Q: The target is a bacterial MerR family transcriptional regulator, with this sequence: MNIKEVSDVTGLSADTIRYYERIGLIPKIARKSSGVRNFSESDVAILEFIRCFRSAGMSIERLIEYMGLVQAGDSTVEARIDLLKEEQEELRSRLSEIQQALDRLDYKIENYQTILRGAENQLFTDGGSSFKKGRG

The starting antibody Fv, numbered sequentially along each chain, is: VH: QVQLQQSGPELEKPGASVKISCKASGYTSPESEMNWVKQSHGKSLEWIGLISVLFGTASYNQKFRGKATLTVDKSSSTAYMDLLSLTSEDSAVYFCARLEFFSSGKDYWGSGTPVTVSS VL: DIELTQSPAIMSASPGEKVTMTCSASSSVDDIHWYQQKSGTSPKRWIYDTSNLDSGVPGRFSGSGSGNSYSLTISSVEAEDDATYYCQQTDDDVYTFGSGTKVEIK

Co-folded model of the target and the binder:
Amino acid sequence: MNIKEVSDVTGLSADTIRYYERIGLIPKIARKSSGVRNFSESDVAILEFIRCFRSAGMSIERLIEYMGLVQAGDSTVEARIDLLKEEQEELRSRLSEIQQALDRLDYKIENYQTILRGAENQLFTDGGSSFKKGRG
Amino acid sequence: QVQLQQSGPELEKPGASVKISCKASGYTSPESEMNWVKQSHGKSLEWIGLISVLFGTASYNQKFRGKATLTVDKSSSTAYMDLLSLTSEDSAVYFCARLEFFSSGKDYWGSGTPVTVSS
Amino acid sequence: DIELTQSPAIMSASPGEKVTMTCSASSSVDDIHWYQQKSGTSPKRWIYDTSNLDSGVPGRFSGSGSGNSYSLTISSVEAEDDATYYCQQTDDDVYTFGSGTKVEIK
């Protein structure tokens, strides 16, 4: 595949893919005799892996560290797992923050419905309830 | 909006060295690369190389290896180019630039630093 | 390195004329970018990715081509188009610019 085809498949811009190659985040891409980059299926898989972790907020520095451990061979598997666990912990922390925000919104909706029902009883029954807002 | 401020004109003797600076303002992206381009008097553009702002790693046009050295100071947002062992062939205007190639983004160029090498 | 050869080196045109300049690559490339440089100023990207006009570039400009052969066309030149135009490739690790085509408007 050429760089345009890879850009379409991965959703990474060609500028980003070239940058990743230059900084060593991905290995040097093979070239055809014409000089054009020829991406293999494994090259595309590496880019999709990188995109996945970048969208989750993993820094380029951490990804270079991880990819360096992978290239160093099987002796680094434990270090790779530890790095991924650190990223997992960061993701769990963000998930907890989002859940807390959702819980707060749920609470506001429940209390809004209670307040609204109280106001409805005050607005549309004669003498049986007080209007909430008109005074407010 | 990125602005690139280059150091002023240089007048040097053959065999000397010169250091040109390019300070970026308004820049925030750590993934940026600073390009350097030579334009000899009234002539074509020659790409010298680029440097990663984040990692300080440079890639060079082989024509300029041994002539130019690219560095960056992240704390001051300033890129540098050293030109070594100057000759009259090094007399040119030198530009720094932030270039994009495949998007509707905008390129940013410094105003250029003239270097004159005379006896 | 991929060398880019531009033709012609210099051309003259009267307002309203159609002009076409070419950029030939020593090896096949996926795309060419074009820069405009007016006398005494820095270059400015004009056309990116072969045929996409940068913001503010007049519609009279167009780019086309593939493989080893690319062109920039101005359908009806105006006085403000007096400039030198450079092609550039970024497929190789070493970026290269063409030799330039100077367009002089009479």
């Amino acid at each position: 595949m050429n760089i345009k085809e890879v850009s379409d498949v991965t959703g990474l811009s060609a500028d980003t893919i070239r940058y990743y190659e230059r900084i060593g985040l991905i290995p040097k891409i093979a070239r055809k005799s014409s000089g054009v980059r020829n991406f293999s299926e494994s090259d595309v898989a590496i880019l999709e892996f990188i995109r996945c972790f970048r969208s989750a907020g993993m820094s380029i520095e951490r990804l270079i560290e991880y990819m360096g451990l992978v290239q160093a061979g099987d002796s680094t598997v434990e270090a790779r797992i530890d790095l991924l666990k650190e990223e997992q912990e960061e993701l769990r922390s963000r998930l907890s923050e989002i859940q807390q925000a959702l819980d707060r919104l749920d609470y506001k909706i429940e209390n809004y419905q209670t307040i609204l029902r109280g106001a409805e009883n005050q607005l549309f029954t004669d003498g049986g309830s007080s209007f909430k807002k008109g005074r407010g | 909006q990125v602005q690139l401020q280059q150091s002023g004109p240089e007048l040097e003797k053959p065999g000397a060295s010169v250091k040109i600076s390019c300070k970026a303002s308004g820049y925030t992206s750590p993934e940026s690369e600073m390009n350097w381009v030579k334009q000899s008097h009234g002539k074509s553009l020659e790409w010298i190389g680029l440097i990663s702002v984040l990692f300080g790693t440079a890639s060079y046009n082989q024509k300029f290896r041994g002539k130019a050295t690219l560095t960056v100071d992240k704390s001051s947002s300033t890129a540098y180019m050293d030109l070594l062992s100057l000759t009259s062939e090094d007399s040119a205007v030198y530009f720094c630039a932030r270039l994009e190639f495949f998007s509707s983004g905008k390129d940013y160029w410094g105003s250029g630093t003239p270097v004159t090498v005379s006896s | 390195d991929i060398e880019l050869t531009q033709s012609p080196a210099i051309m003259s045109a009267s307002p309203g004329e159609k002009v076409t300049m070419t950029c030939s690559a020593s090896s096949s490339v996926d795309d060419i970018h074009w820069y405009q440089q007016k006398s005494g100023t820095s270059p400015k990207r004009w056309i990116y990715d072969t045929s996409n006009l940068d913001s503010g570039v007049p519609g009279r400009f167009s780019g086309s081509g593939s493989g080893n052969s690319y062109s920039l066309t101005i359908s009806s030149v105006e006085a403000e188009d007096d400039a030198t135009y450079y092609c550039q490739q970024t497929d190789d690790d070493v970026y290269t610019f063409g030799s330039g085509t100077k367009v002089e408007i009479k």

A: All structures and binding changes here are computational predictions, with no measurement to confirm them.

Q: What does VL S28L do in CDR-L1, where the serine only grazes the target's Ser34 and Val36?

A: Predicted affinity is essentially unchanged, so the starting design remains the parent, the best design so far. Leucine rests against Ser34, but this small polar partner probably offers little hydrophobic surface to bury.

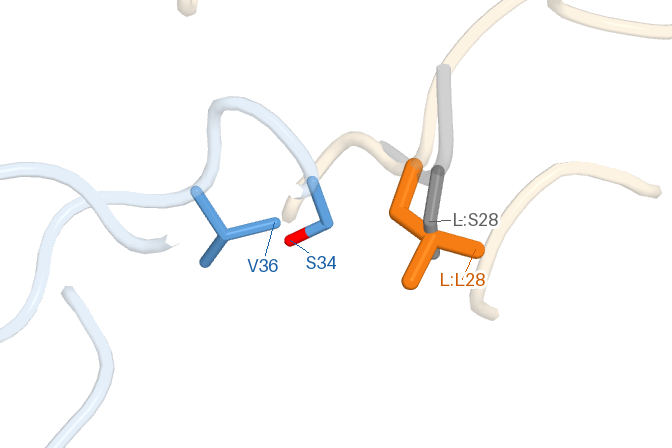
VL S28L near the target's Ser34 and Val36, with the old side chain gray, the new one orange and target residues blue. These views use one predicted model apiece and draw its polar contacts as dashes; the discussion ignores those that don't recur across predictions.

Q: VH Glu33 lies against the target's Tyr19 and forms a salt bridge with Arg22, while VL Asp92 brushes Arg31. What about VH E33W with VL D92V?

A: This mutant is predicted to bind more weakly and is dropped. It has no reliable modelled pose, and the effects of the two edits cannot be separated.

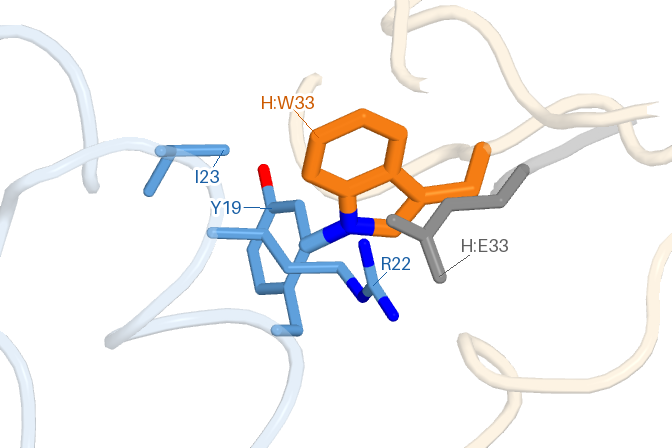
VH E33W with the target's Tyr19, Arg22 and Ile23.

Q: In CDR-H2, VH Leu54 sits against the target's Glu61. How does L54F fare?

A: It comes out behind in the prediction, and leucine stays. The rigid ring may fit poorly, though the modelled placement is too uncertain to tell.

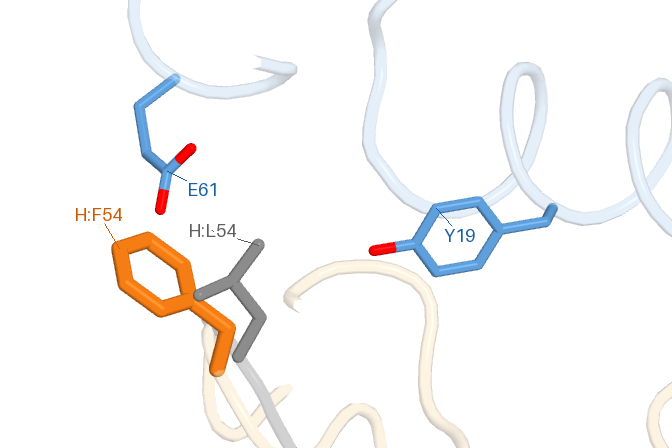
VH L54F beside the target's Tyr19 and Glu61.

Q: What if VH L50Y and F55P are combined? Leu50 touches the target's Arg22, and Phe55 covers Ile23, Ile60, Glu61 and Ile64.

A: The pair is expected to reduce affinity and is set aside. No dependable pose emerges. Proline could distort the loop and give up hydrophobic contact, but the tyrosine may also be responsible.

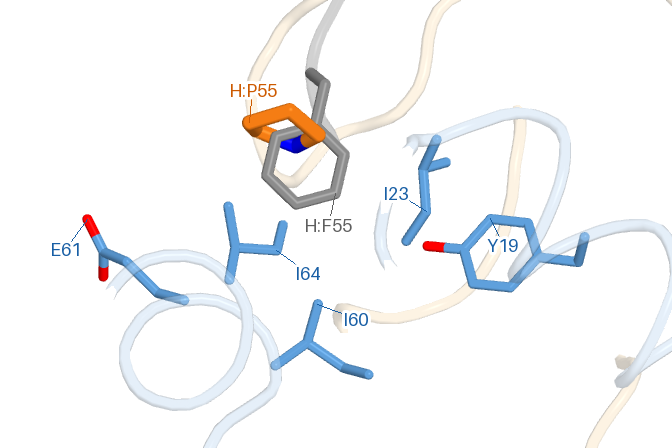
VH F55P among the target's Tyr19, Ile23, Ile60, Glu61 and Ile64.

Q: And VH L54V, which shortens the side chain resting on the target's Glu61?

A: That is computed to be unfavorable, so the parent stands. The complex is modelled with too little confidence for contacts to explain why.

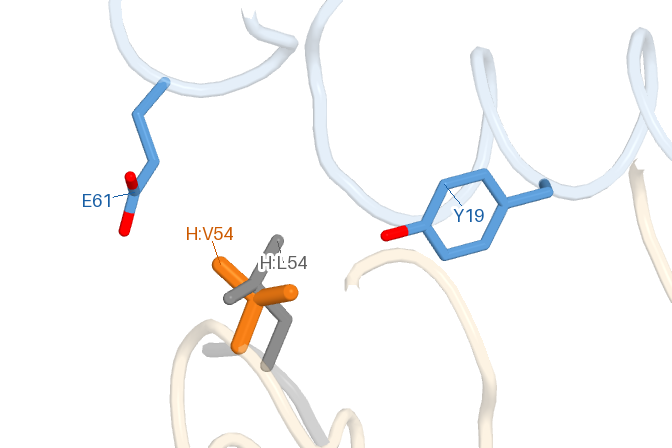
VH L54V near the target's Tyr19 and Glu61.

Q: In CDR-L3, VL Asp91 makes a salt bridge with the target's Arg18 and backbone hydrogen bonds with Arg31 and Arg37. What follows from D91S?

A: The mutant is predicted to bind more tightly and becomes the parent. Serine retains only the backbone bond with Arg37, so the contacts do not explain the gain. Perhaps removing one of three consecutive aspartates eases repulsion within the loop.

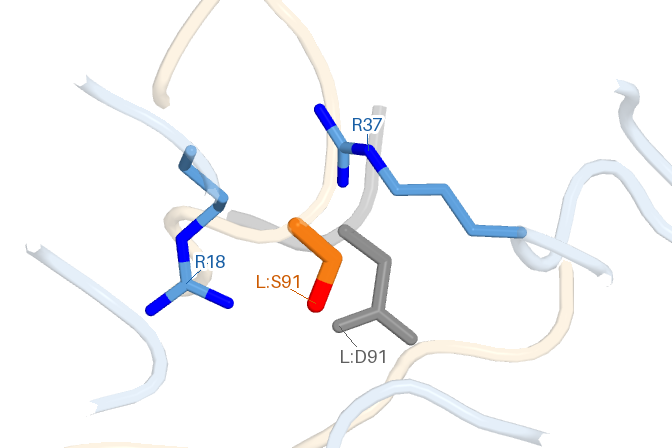
VL D91S with the target's Arg18 and Arg37.

Q: VL Asp30, in CDR-L1, touches the target's Ile3 and pairs with Arg18. What does D30N do?

A: It is expected to reduce affinity sharply and is discarded. Asparagine has a similar shape but cannot form the salt bridge. That may contribute, although without a trustworthy pose the cause stays open.

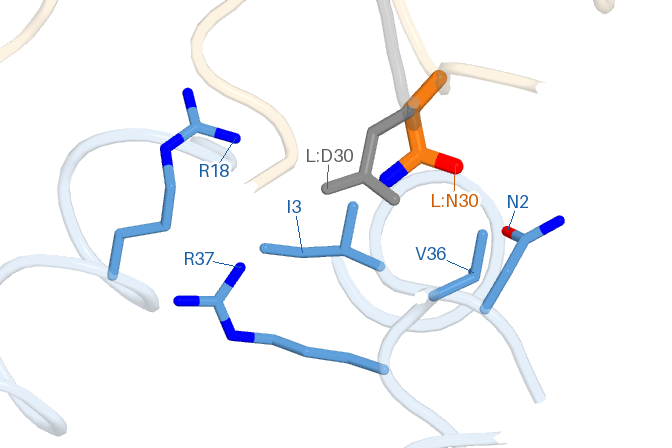
VL D30N amid the target's Asn2, Ile3, Arg18, Val36 and Arg37.

Q: How about VL D30L, replacing that same contact with Ile3 and Arg18 by a hydrophobic side chain?

A: The prediction is about level, and the parent is kept. Leucine meets the target's Asn2 and Val36 and makes a backbone hydrogen bond with Lys4, which also gains a salt bridge to VL Asp49. Some other contacts disappear. The rearrangement may offset the missing Arg18 bridge, so charge loss alone cannot account for the asparagine result.

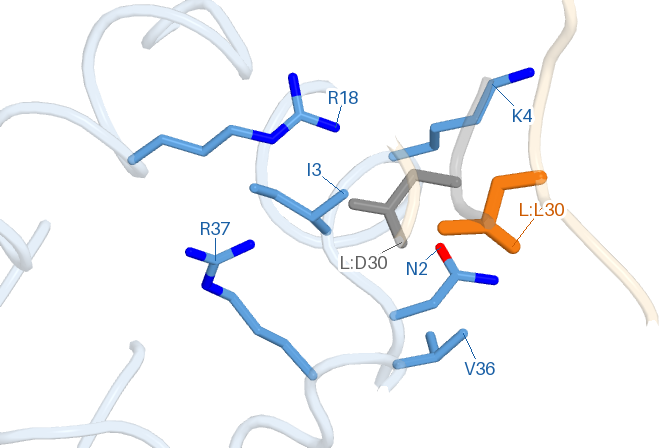
VL D30L amid the target's Asn2, Ile3, Lys4, Arg18, Val36 and Arg37.

Q: What happens with VH E33Y plus L54V? Glu33 contacts the target's Tyr19 and Arg22, and Leu54 now touches Ile60 as well as Glu61.

A: Together they are computed to be neutral, and neither is adopted. Tyrosine lies against Tyr19 and Arg22, hydrogen bonding to the arginine, while valine touches only Glu61. Arg22 also trades a hydrogen bond with VL Tyr95 for one with VH Ser59. These contacts may substitute for the salt bridge, though each edit's share is unknown.

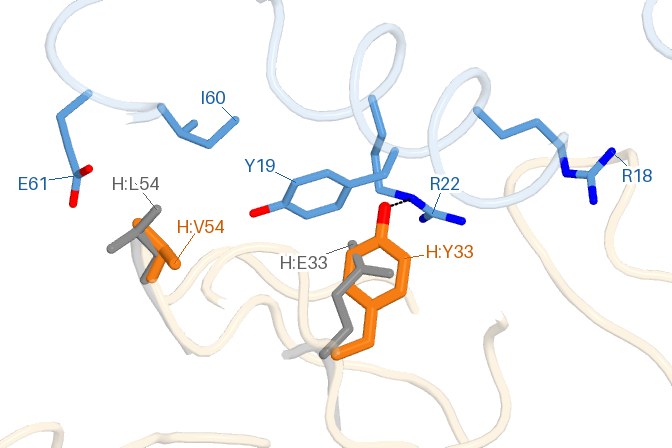
VH E33Y and L54V with the target's Arg18, Tyr19, Arg22, Ile60 and Glu61.

Q: VL D30E lengthens the acid that contacts the target's Ile3 and Arg18. How does it compare?

A: It comes out far ahead in the prediction and is carried forward. Glutamate keeps both contacts, packs against Val36 and Arg37, and adds a salt bridge and a hydrogen bond to Arg37, the latter through the arginine's backbone. The extra methylene probably lets one carboxylate reach both arginines. VL Thr90 also gains a hydrogen bond to the target's Asp15.

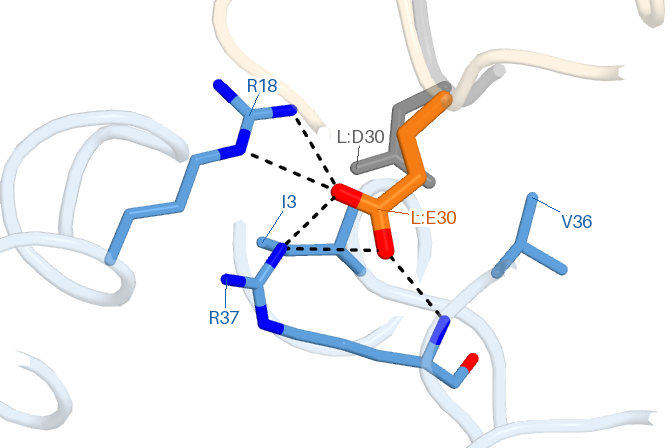
VL D30E with the target's Ile3, Arg18, Val36 and Arg37.

Q: In CDR-H1, VH Glu31 lies against the target's Tyr19 and Ile60, with a backbone hydrogen bond to Tyr19 and a salt bridge to Arg54. What of E31L?

A: Weaker binding is predicted, so glutamate stays. Leucine preserves the packing but loses both polar interactions, and VL Thr90 lets go of the target's Asp15. Hydrophobic contact alone seems insufficient here.

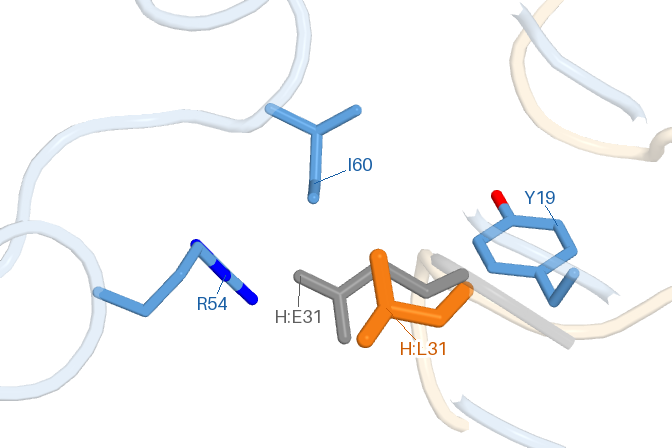
VH E31L beside the target's Tyr19, Arg54 and Ile60.

Q: Consider VH F55G with VL D49M. Phe55 covers the target's Ile23, Ile60, Glu61 and Ile64, and Asp49, in CDR-L2, sits near the like-charged Asp15.

A: This mutant is computed to be strongly unfavorable and is not kept. Glycine makes no lasting contact, methionine touches the target's Ser13 and Ala14, and VL Thr90 loses its hydrogen bonds with Asp15 and Arg18. Uncovering the isoleucines plausibly outweighs any relief of repulsion, but neither edit is tested alone.

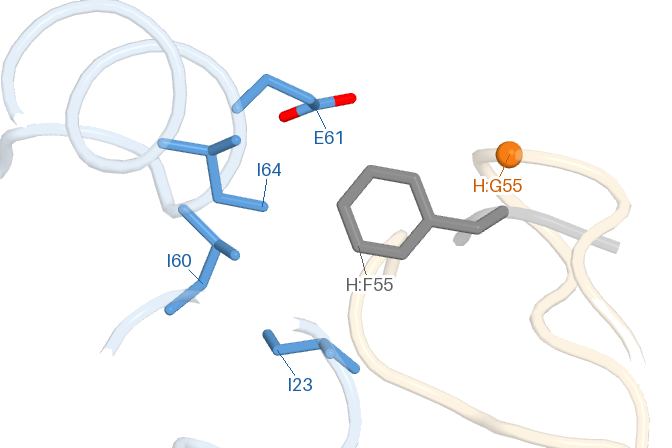
VH F55G with the target's Ile23, Ile60, Glu61 and Ile64.

Q: What about VH F55L, on that same patch, with VH G105N in CDR-H3, where the glycine has no stable target contact?

A: The combination is expected to enhance affinity, and both edits enter the parent. Leucine touches only Ile23, and asparagine stays clear of the target. Elsewhere, VH Glu31 gains a hydrogen bond to the target's Tyr20, while VH Phe102 gains contact with Leu12 and a backbone hydrogen bond with Thr16. The loops may settle better, but neither edit can take the credit individually.

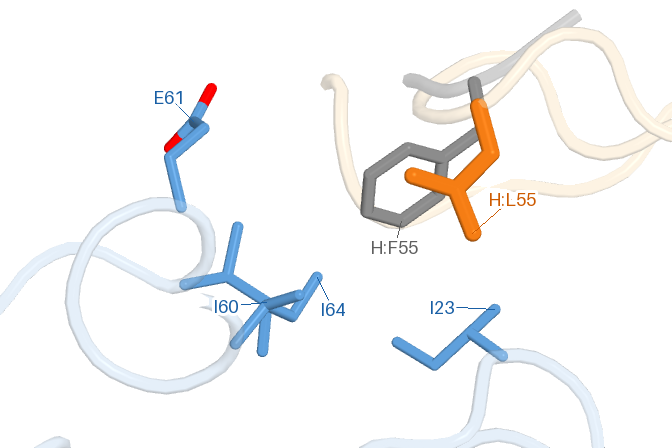
VH F55L with the target's Ile23, Ile60, Glu61 and Ile64.

Q: VH Leu54 rests on the target's Ile60 and Glu61, and VL Ser91 now makes backbone hydrogen bonds with Arg31 and Arg37. How do VH L54Y and VL S91A perform together?

A: They come out behind in the prediction, leaving the parent as it is. Tyrosine touches only Glu61, alanine keeps only the Arg37 bond, and VL Asp93 loses a salt bridge to the target's Arg31. A poorly fitting ring would agree with the L54F result, though alanine may share the cost.

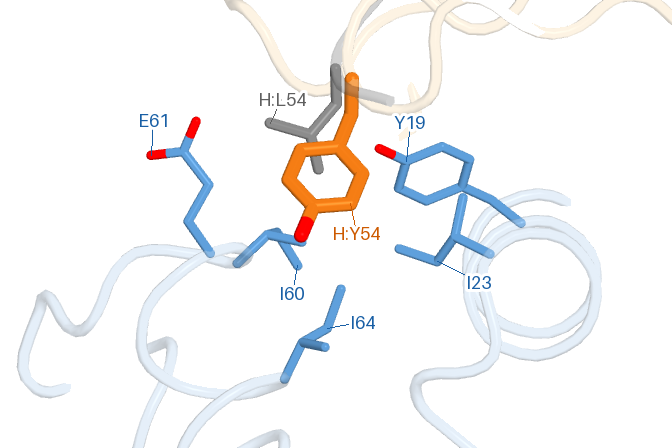
VH L54Y among the target's Tyr19, Ile23, Ile60, Glu61 and Ile64.

Q: VH Phe102, in CDR-H3, contacts the target's Leu12 and Arg54 and has a backbone hydrogen bond with Thr16. What does F102W change?

A: Expected affinity hardly moves, and phenylalanine is retained. Tryptophan keeps those contacts and extends to Arg51 and Ser55, but VH Glu31 loses its bond to the target's Tyr20. The gain and loss may cancel.

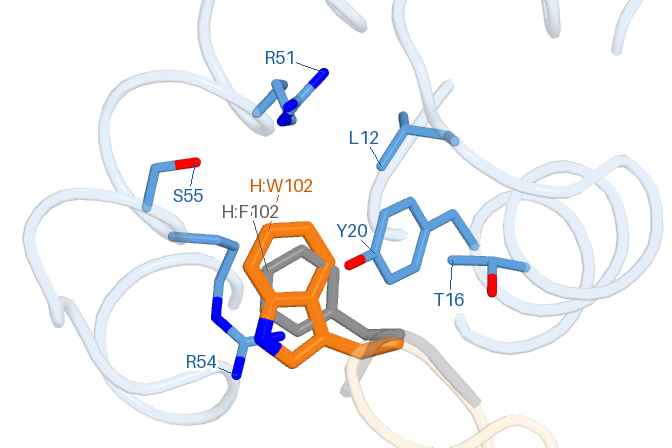
VH F102W with the target's Leu12, Thr16, Tyr20, Arg51, Arg54 and Ser55.

Q: What does VH L54V do in the current parent, where the leucine touches the target's Ile60 and Glu61?

A: Here it is computed to be neutral and is not taken up. Valine only skims the target, while VH Pro30, Glu31 and Leu55 pick up contacts with Ile60, Arg54 and Ile64, respectively. Such compensation could explain why an edit that is unfavorable in the starting design is tolerated here.

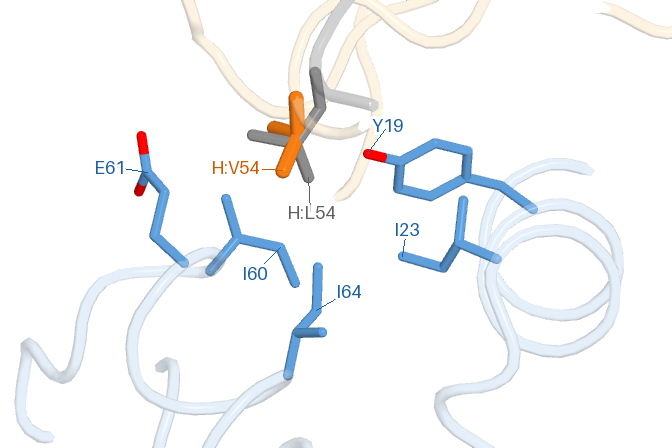
VH L54V near the target's Tyr19, Ile23, Ile60, Glu61 and Ile64.

Q: And VH L55M, where the leucine sits against the target's Ile23?

A: It is predicted to bind about as tightly, so leucine remains. Methionine makes the same contact, suggesting that either medium-sized hydrophobic side chain serves.

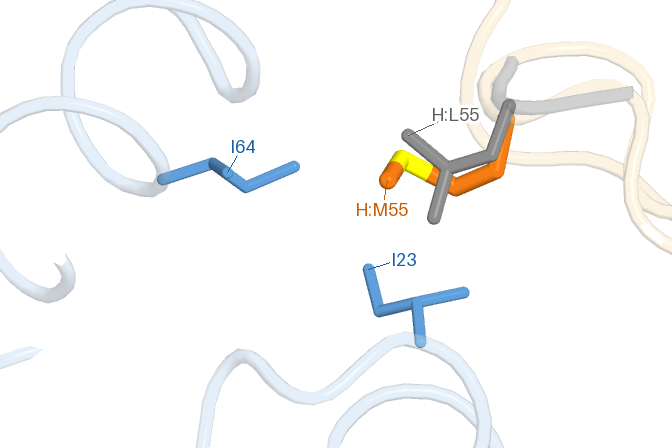
VH L55M beside the target's Ile23 and Ile64.

Q: Which design is best overall?

A: The one carrying VL D30E and D91S with VH F55L and G105N. It is predicted to bind far more tightly than the start, with a confidently modelled interface. Its sequence is: VH: QVQLQQSGPELEKPGASVKISCKASGYTSPESEMNWVKQSHGKSLEWIGLISVLLGTASYNQKFRGKATLTVDKSSSTAYMDLLSLTSEDSAVYFCARLEFFSSNKDYWGSGTPVTVSS VL: DIELTQSPAIMSASPGEKVTMTCSASSSVEDIHWYQQKSGTSPKRWIYDTSNLDSGVPGRFSGSGSGNSYSLTISSVEAEDDATYYCQQTSDDVYTFGSGTKVEIK

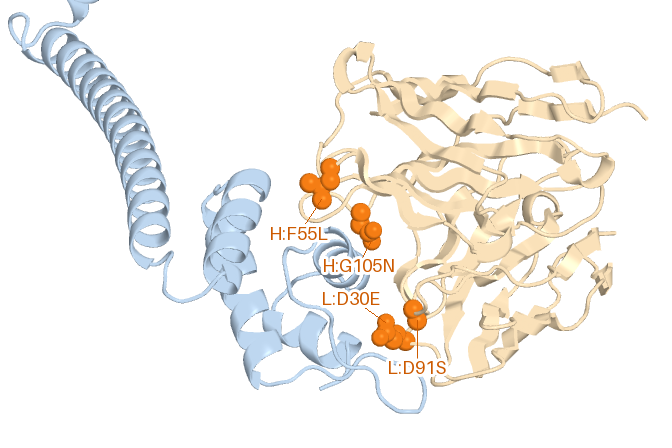
The whole final complex, with the target pale blue, the binder pale orange and side chains that differ from the start as orange spheres.

Q: What does this target want from a binder?

A: The predictions favor acids that reach its arginines. Glutamate at VL position 30 spans Arg18 and Arg37, and VH Glu31 pairs with Arg54. VH Glu33 meets Arg22, where tyrosine may also serve, and VL Asp31 and Asp93 engage Arg18 and Arg31. Placement seems to matter more than total charge, since serine is favored over aspartate at VL position 91.

Hydrophobic side chains complete the modelled interface. Leucine at VH position 54 covers the target's Ile60 and Glu61, and leucine or methionine at 55 meets Ile23. VH Phe101 lies over Asp15, Thr16 and Tyr19, and VH Phe102 against Leu12 and Arg54.

The predictions argue against asparagine at VL position 30, leucine at VH position 31 and aromatic rings at VH position 54. Glycine or proline at VH position 55 and tryptophan at VH position 33 also look risky, though each appears only alongside another edit. Extra bulk at VL position 28 or VH position 102 adds contact without a predicted gain in affinity.